Reshaping a minibinder's interface with EthD

The starting design is an 88-residue helical minibinder against the bacterial ethyl tert-butyl ether degradation protein, EthD. Every structure and every effect on binding described here comes from computer modelling, with nothing measured.

Target sequence: MPKLIVLYPQPANVATFEQRYRSEHAPMVVQKVPGLKKFLAAQVLGTPAGAAPYQRVAELYFDSMESLQAAMTSEGGKATVAHAMEISTGGPPIVLIAEDDKAV

Starting binder sequence: SDDDDGNDADDAAIIFLMKQARNPKFMRSFLRNVLKNLIKDYFDGKISFKTMLRKKRKYRSVLEPELKEIFDRQFDELFAEAKKKKAQ

Structure prediction before any mutation:
Amino acid sequence: MPKLIVLYPQPANVATFEQRYRSEHAPMVVQKVPGLKKFLAAQVLGTPAGAAPYQRVAELYFDSMESLQAAMTSEGGKATVAHAMEISTGGPPIVLIAEDDKAV
Amino acid sequence: SDDDDGNDADDAAIIFLMKQARNPKFMRSFLRNVLKNLIKDYFDGKISFKTMLRKKRKYRSVLEPELKEIFDRQFDELFAEAKKKKAQ
């Protein structure tokens, strides 16, 4: 399945970012992103060497690349991206397009 | 005109995504979807013809030269296609 990976740079205020992410952004993703099959969001706890450059990583799964692109350009997708940009006070979110390997 | 039915936040989201994608195959498909939705909004009466062209120009302005030609061609094809379907 193709997926969007979203990385949020370390925000100016972690508590504020986390509150807005949980109370506003995550519900918006679930409610407004069409064709979303699975949504995983995690706080980054760090690296073995110490602090990480990102506060959160999200993964949004779709049935096909066509569904993923339709979601990104939809009304709900655009609203969700605009909100991600707004809350990401540490810099623009990094958006990656990926696909999981098949099980071996 | 006083046509103020555009959504600037939506434009910023599209422009942000255009700047993130670097895969040419993805960009061609992404741009096609952007244009399909823009043209649909016009034919559905959600935005004026003038607003549609303003948004098209804004999106076009951030594209690499090679993609501008593709974007223009895709618009002409999709607009003609949508106009034909509306006439039926």

The binder lays its first two helices against a mostly helical face of EthD. On helix 1, Asp10 forms a salt bridge with target Lys78 but lies near the like charge of target Glu75. Binder Ala13, Ile14, Phe16 and Leu17 together cover target Met72, Thr73, Lys78, Val81, Met85, Pro93 and Val95. On helix 2, Phe26 and Phe30 rest against target Met65, Gln69, Met72, Thr73 and Ile97, while binder Asn33 touches target Thr73 and binder Asn37 hydrogen-bonds to it.

All substitutions are in the binder. Each mutant is made from, and compared with, the running best, which at first is the starting design.

Mutant 1. With p.Leu17Ala and p.Phe30Leu, predicted affinity falls. Binder Leu17 lay against target Met72 and Val81, and binder Phe30 against target Met72 and Thr73; the mutant has no reliably modelled position on the target. Shrinking both side chains may leave the hydrophobic surface around Met72 poorly covered, though their effects cannot be separated. Neither is kept.

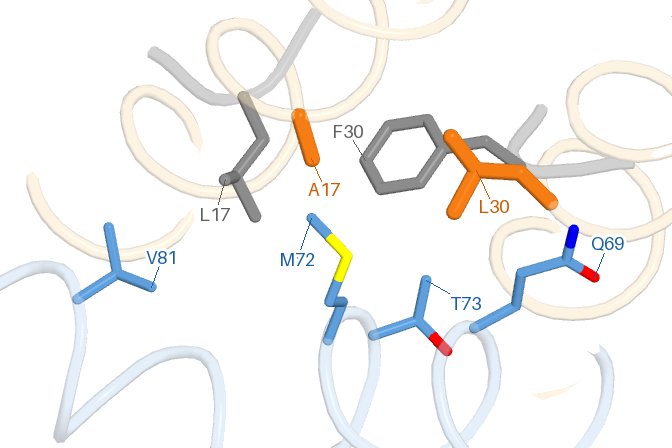
Binder p.Leu17Ala and p.Phe30Leu near target Gln69, Met72, Thr73 and Val81, with old side chains gray, new ones orange and target residues blue. Throughout, dashed lines are the polar contacts of just the one model drawn; the discussion ignores those that don't recur across predictions.

Mutant 2. The substitution p.Ile14Met is predicted to be neutral. Methionine, unbranched and more flexible than isoleucine, touches the same target residues, Thr73 and Lys78. Either hydrophobic side chain seems able to fill this spot on helix 1, and the running best retains Ile14.

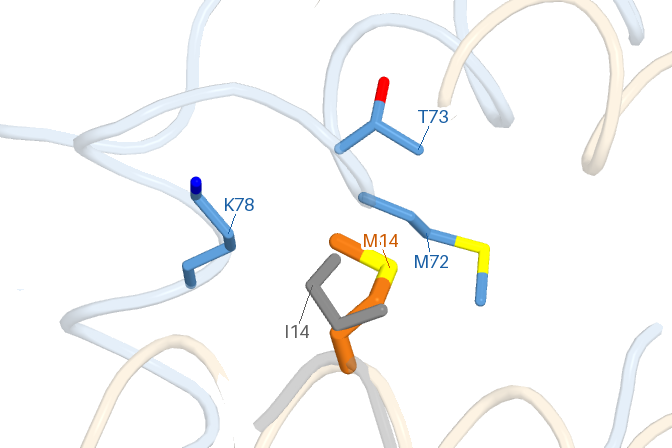
Binder p.Ile14Met beside target Met72, Thr73 and Lys78.

Mutant 3. Combining p.Phe26Asn with p.Asn37His is predicted to be deleterious. Binder Phe26 sat among target Met65, Gln69, Met72 and Ile97, and binder Asn37 hydrogen-bonded to the side chain and backbone of target Thr73. The new binding arrangement is too uncertain to read. A small amide seems a poor match for the largely nonpolar surroundings of position 26, but histidine could also be responsible. Both are discarded.

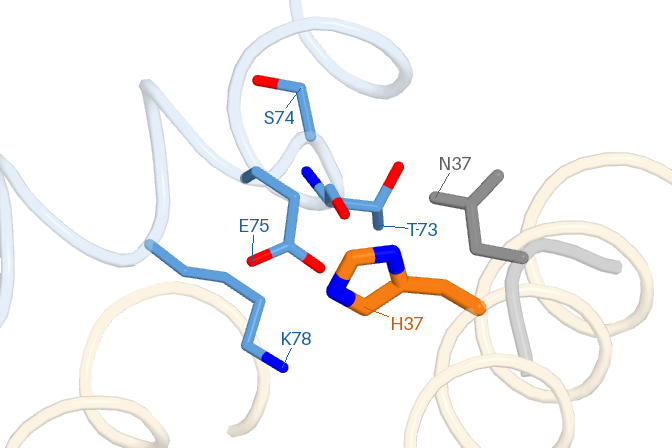
Binder p.Asn37His near target Thr73, Ser74, Glu75 and Lys78.

Mutant 4. Predicted affinity holds about level with p.Lys56Phe. This position on helix 3 makes no lasting contact with EthD as either lysine or phenylalanine, which probably explains the indifference. Elsewhere, binder Leu17 loses touch with target Val81, at no evident cost. The starting design remains the running best.

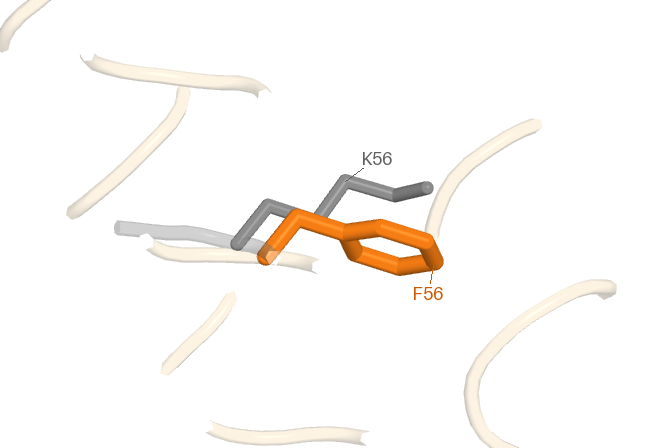
Binder p.Lys56Phe, with no target residue near enough to draw.

Mutant 5. The pair p.Ala21Leu and p.Asn33Leu is predicted to be beneficial. In the loop after helix 1, Ala21 had no stable contact, whereas Leu21 reaches target Ile97 on a strand. On helix 2, position 33 shifts from target Thr73 to Gln69. Hydrogen bonds also appear from binder Gln20 to the backbone of target Pro93 and Val95, and from binder Ser29 to target Gln69. Added nonpolar contact may help seat the binder, although neither leucine can take sole credit. Both enter the running best.

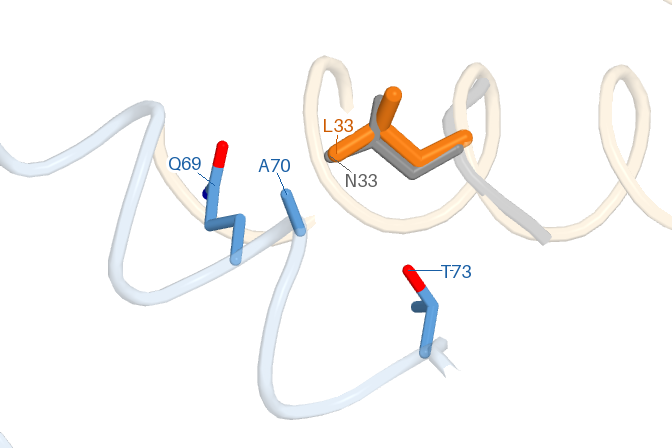
Binder p.Asn33Leu beside target Gln69, Ala70 and Thr73.

Mutant 6. Introducing p.Phe26Gln and p.Ser29Asn makes predicted affinity fall sharply. In the running best, Phe26 nestles against target Met65, Leu68, Gln69 and Ile97, and Ser29 hydrogen-bonds to target Gln69. The mutant cannot be placed with confidence. As in mutant 3, an amide replaces a ring in hydrophobic surroundings, a plausible cause, though disturbing the serine's bond may add to it. The pair is dropped.

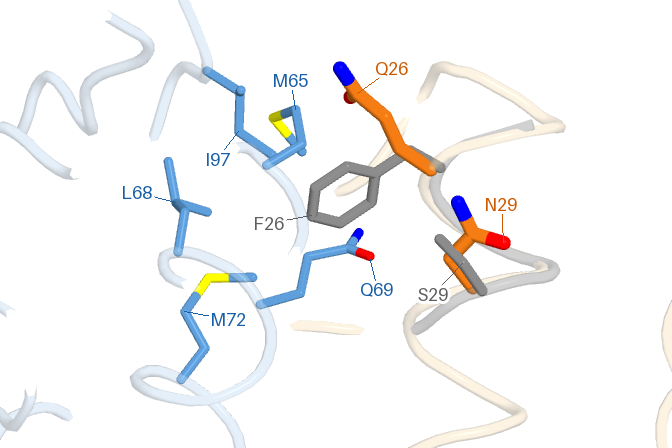
Binder p.Phe26Gln and p.Ser29Asn among target Met65, Leu68, Gln69, Met72 and Ile97.

Mutant 7. On its own, p.Phe30Leu is predicted to be strongly deleterious. The phenylalanine covered target Met72 and Thr73, and with leucine no dependable complex emerges. Leucine is also hydrophobic, so the lost bulk or flat ring surface seems to matter, at least with the present neighbours on helix 2. Phe30 stays.

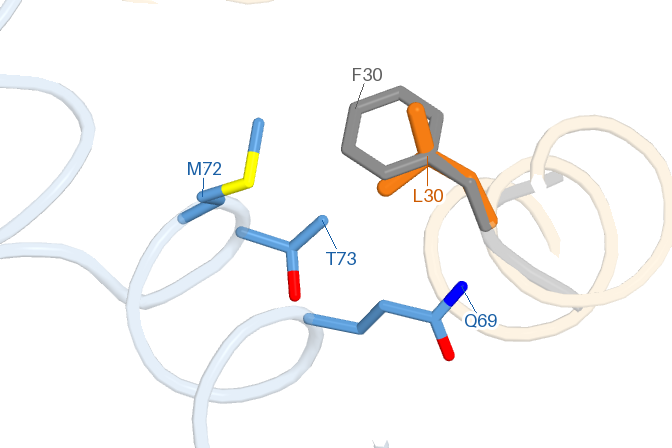
Binder p.Phe30Leu facing target Gln69, Met72 and Thr73.

Mutant 8. Predicted affinity rises with p.Ala9Arg and p.Asp10Asn. Where binder Ala9 only grazed target Ala82, arginine lies against it and extends to a salt bridge with target Glu86. Binder Asn10 gives up the aspartate's salt bridge with target Lys78, still touches that lysine, and replaces the like-charge encounter with target Glu75 by a hydrogen bond. Binder Ala13 also gains contact with target Ala82. Both substitutions make this end of helix 1 less negative, which probably suits the two glutamates, and both are carried forward.

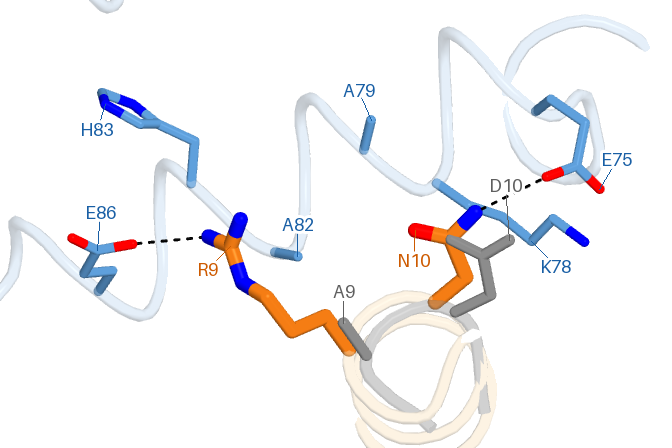
Binder p.Ala9Arg and p.Asp10Asn near target Glu75, Lys78, Ala79, Ala82, His83 and Glu86.

Mutant 9. Together, p.Phe16Tyr and p.Asn37Ala are predicted to be deleterious. Binder Tyr16 keeps the phenylalanine's contacts with target Met85, Pro92 and Pro93 and adds a hydrogen bond to the Pro93 backbone, but loses target Val81 and Val95. Binder Ala37 cannot make the asparagine's hydrogen bond to the backbone of target Thr73. The cost could come from either position, and neither substitution is adopted.

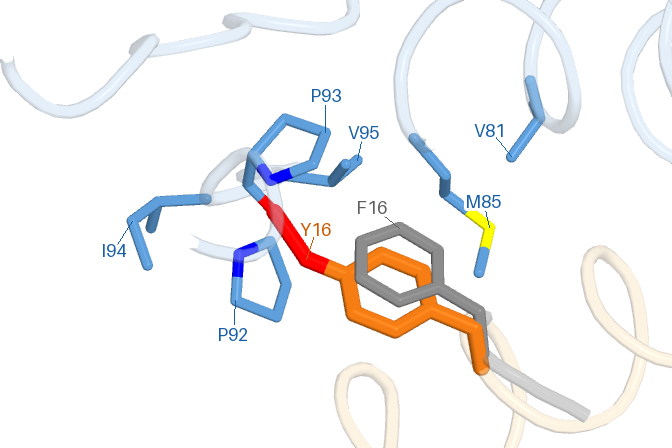
Binder p.Phe16Tyr near target Val81, Met85, Pro92, Pro93, Ile94 and Val95.

Mutant 10. Made on the current running best, p.Ile14Met is predicted to be beneficial. Methionine again meets the same target residues as isoleucine, Thr73 and Lys78, while binder Phe30 gains contact with target Gln69. The contacts at position 14 do not explain why this differs from mutant 2; the intervening substitutions may have subtly altered how the helices sit. Met14 joins the running best.

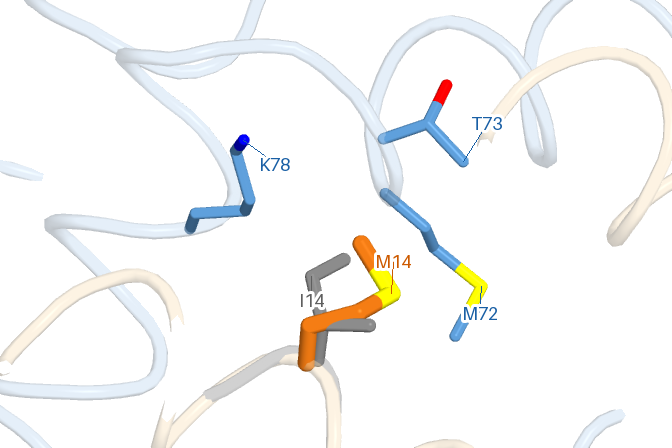
Binder p.Ile14Met next to target Met72, Thr73 and Lys78.

Mutant 11. With p.Ala12Asp and p.Leu67Met, predicted affinity is essentially unchanged. Binder position 12 only brushes target Met85 before and after, and position 67, on helix 4, has no persistent target contact with either side chain. Both seem too peripheral to matter much, and the running best stands.

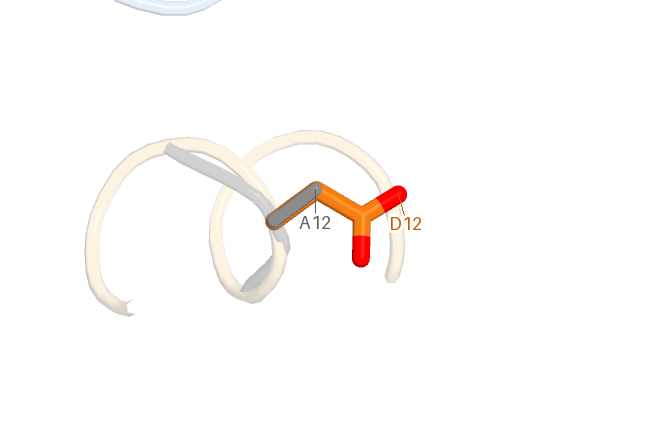
Binder p.Ala12Asp, with no target residue close enough to appear.

Mutant 12. The combination of p.Phe16Ala and p.Leu33Lys is predicted to be neutral. Binder Ala16 retains only target Met85 from the ring's broad footprint. Binder Lys33 keeps target Gln69, trades Thr73 for Ala70 and Glu66, and forms a salt bridge with that glutamate. Binder Asp11 pairs with target Lys78 as binder Ala13 loses it, and binder Asn10 reaches target Ala79. New charge pairs may offset lost packing, or the ring may matter less than its footprint suggests. Neither substitution is retained.

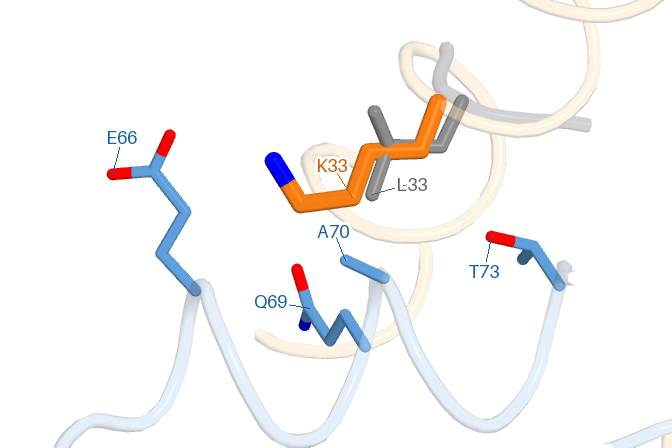
Binder p.Leu33Lys beside target Glu66, Gln69, Ala70 and Thr73.

Mutant 13. Predicted affinity falls steeply with p.Arg9Lys and p.Phe30Tyr. Lysine preserves the positive charge but is shorter than arginine; it loses the salt bridge with target Glu86 and scarcely reaches target Ala82. Binder Tyr30 touches target Gln69, Met72 and Thr73, just as phenylalanine did. The broken bridge is the visible loss, but an unpaired hydroxyl at the interface could also be costly. Both are set aside.

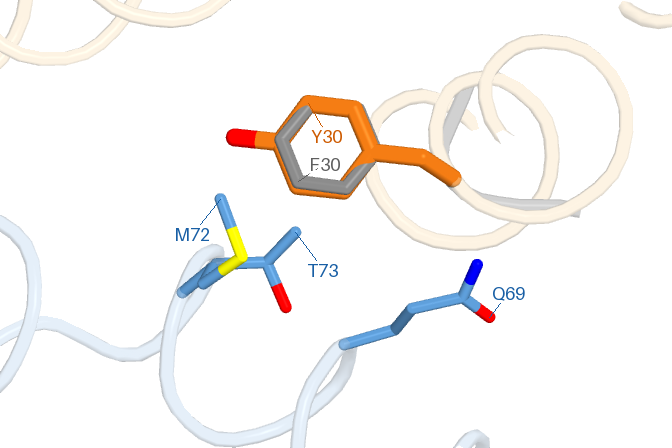
Binder p.Phe30Tyr facing target Gln69, Met72 and Thr73.

Mutant 14. The single substitution p.Phe26Met is predicted to be deleterious. Methionine keeps target Met65 and Ile97, along with the backbone hydrogen bond to target Gln69, but no longer packs against Leu68 or Gln69. Hydrophobicity alone therefore seems insufficient here, with the broad ring filling the site better than a slender chain. The running best keeps Phe26.

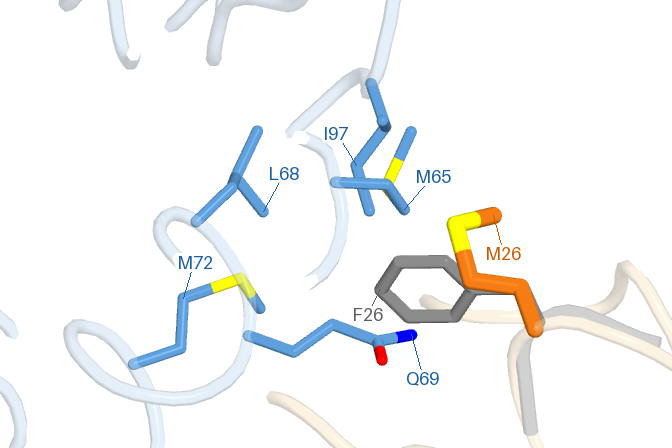
Binder p.Phe26Met among target Met65, Leu68, Gln69, Met72 and Ile97.

Mutant 15. Pairing p.Phe30Leu with p.Leu33Phe leaves predicted affinity about the same. Binder Leu30 maintains contact with target Gln69, Met72 and Thr73, while binder Phe33 adds target Glu66 and Ala70 to the Gln69 and Thr73 that leucine touched. Binder Asn10 gains target Ala79, and binder Phe16 loses target Val95. A ring one helical turn away may compensate for the smaller residue 30, though the background has also changed since mutant 7. The swap is not carried forward.

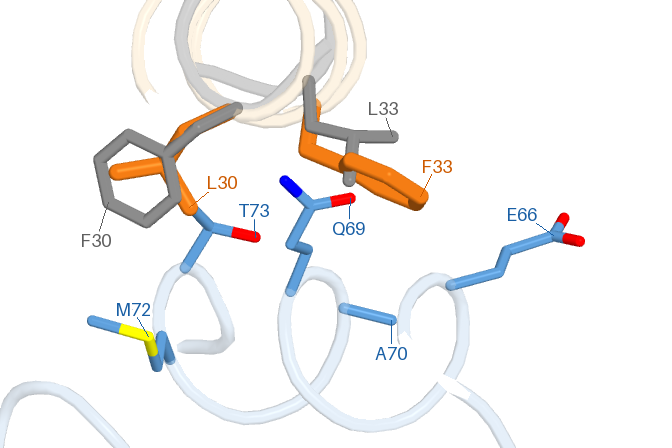
Binder p.Phe30Leu and p.Leu33Phe along target Glu66, Gln69, Ala70, Met72 and Thr73.

Mutant 16. With p.Ala12Asp and p.Val34Glu, predicted affinity rises. Binder Val34 hardly reached target Thr73, whereas glutamate forms a salt bridge with target Lys78, supplying the kind of partner that lysine lost in mutant 8. Binder Asn10 also gains hydrogen bonds to the backbone of target Glu75 and Ala79. Binder Asp12, like alanine, only skims target Met85 and was part of neutral mutant 11, so Glu34 is the likelier contributor, although it is not tested alone. Both are kept.

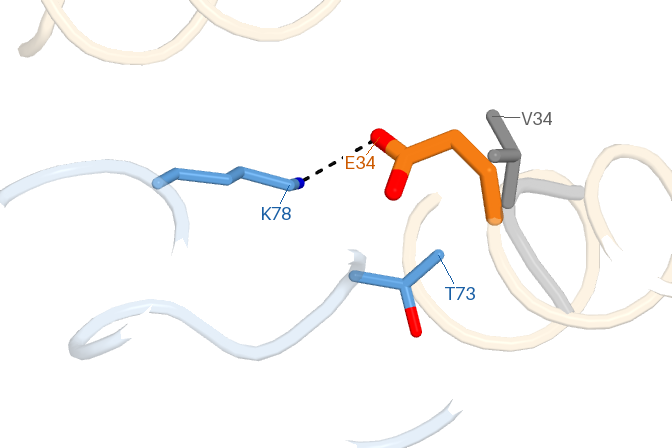
Binder p.Val34Glu near target Thr73 and Lys78.

Mutant 17. The substitutions p.Leu17Tyr and p.Phe30Glu are predicted to be severely deleterious. Binder Leu17 fitted against target Met72, Val81 and Val95, and binder Phe30 against target Gln69, Met72 and Thr73. Modelling now yields no trustworthy complex. Tyrosine may crowd the first site, and glutamate may bury a charge beside Met72; either could be enough. Both are rejected.

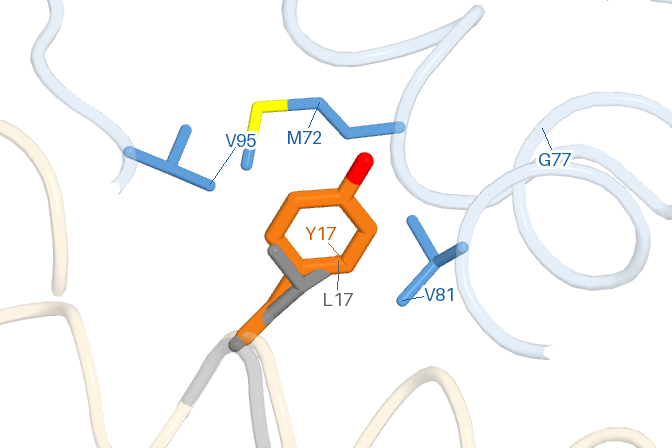
Binder p.Leu17Tyr near target Met72, Gly77, Val81 and Val95.

The best design overall is mutant 16, carrying p.Ala9Arg, p.Asp10Asn, p.Ala12Asp, p.Ile14Met, p.Ala21Leu, p.Asn33Leu and p.Val34Glu. Its predicted affinity is far above that of the starting design, and its interface is modelled with confidence.

Final binder sequence: SDDDDGNDRNDDAMIFLMKQLRNPKFMRSFLRLELKNLIKDYFDGKISFKTMLRKKRKYRSVLEPELKEIFDRQFDELFAEAKKKKAQ

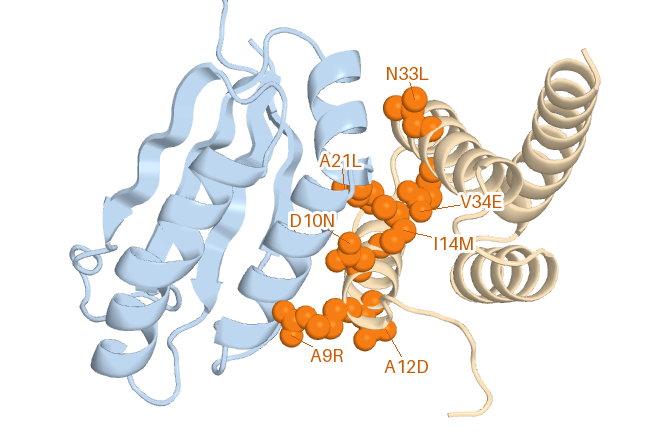
The whole final complex, with EthD pale blue, the binder pale orange and side chains that differ from the start as orange spheres.

The predictions favor a hydrophobic centre over target Met65, Leu68, Met72, Val81, Val95 and Ile97. In the binder, that means phenylalanine at 26, leucine at 17 and phenylalanine at 30, where leucine is tolerated only in the mutant that also has Phe33. Methionine at 14 and leucine at 21 extend this surface. Positions 16 and 33 appear more adaptable, though the evidence comes from paired substitutions.

Around the centre, the predictions favor polar side chains matched to their partners: arginine at binder position 9 for target Glu86, uncharged asparagine at 10 for target Glu75, and glutamate at 34 for target Lys78. Binder Gln20, Ser29 and Asn37 supply hydrogen bonds to the target's Pro93 and Val95 backbone, Gln69 and Thr73, respectively. Most of these preferences rest on combined changes or modelled contacts alone. They argue against shrinking the central side chains without compensation, placing polar or charged groups at binder positions 17, 26 or 30, and shortening the positive side chain that reaches target Glu86.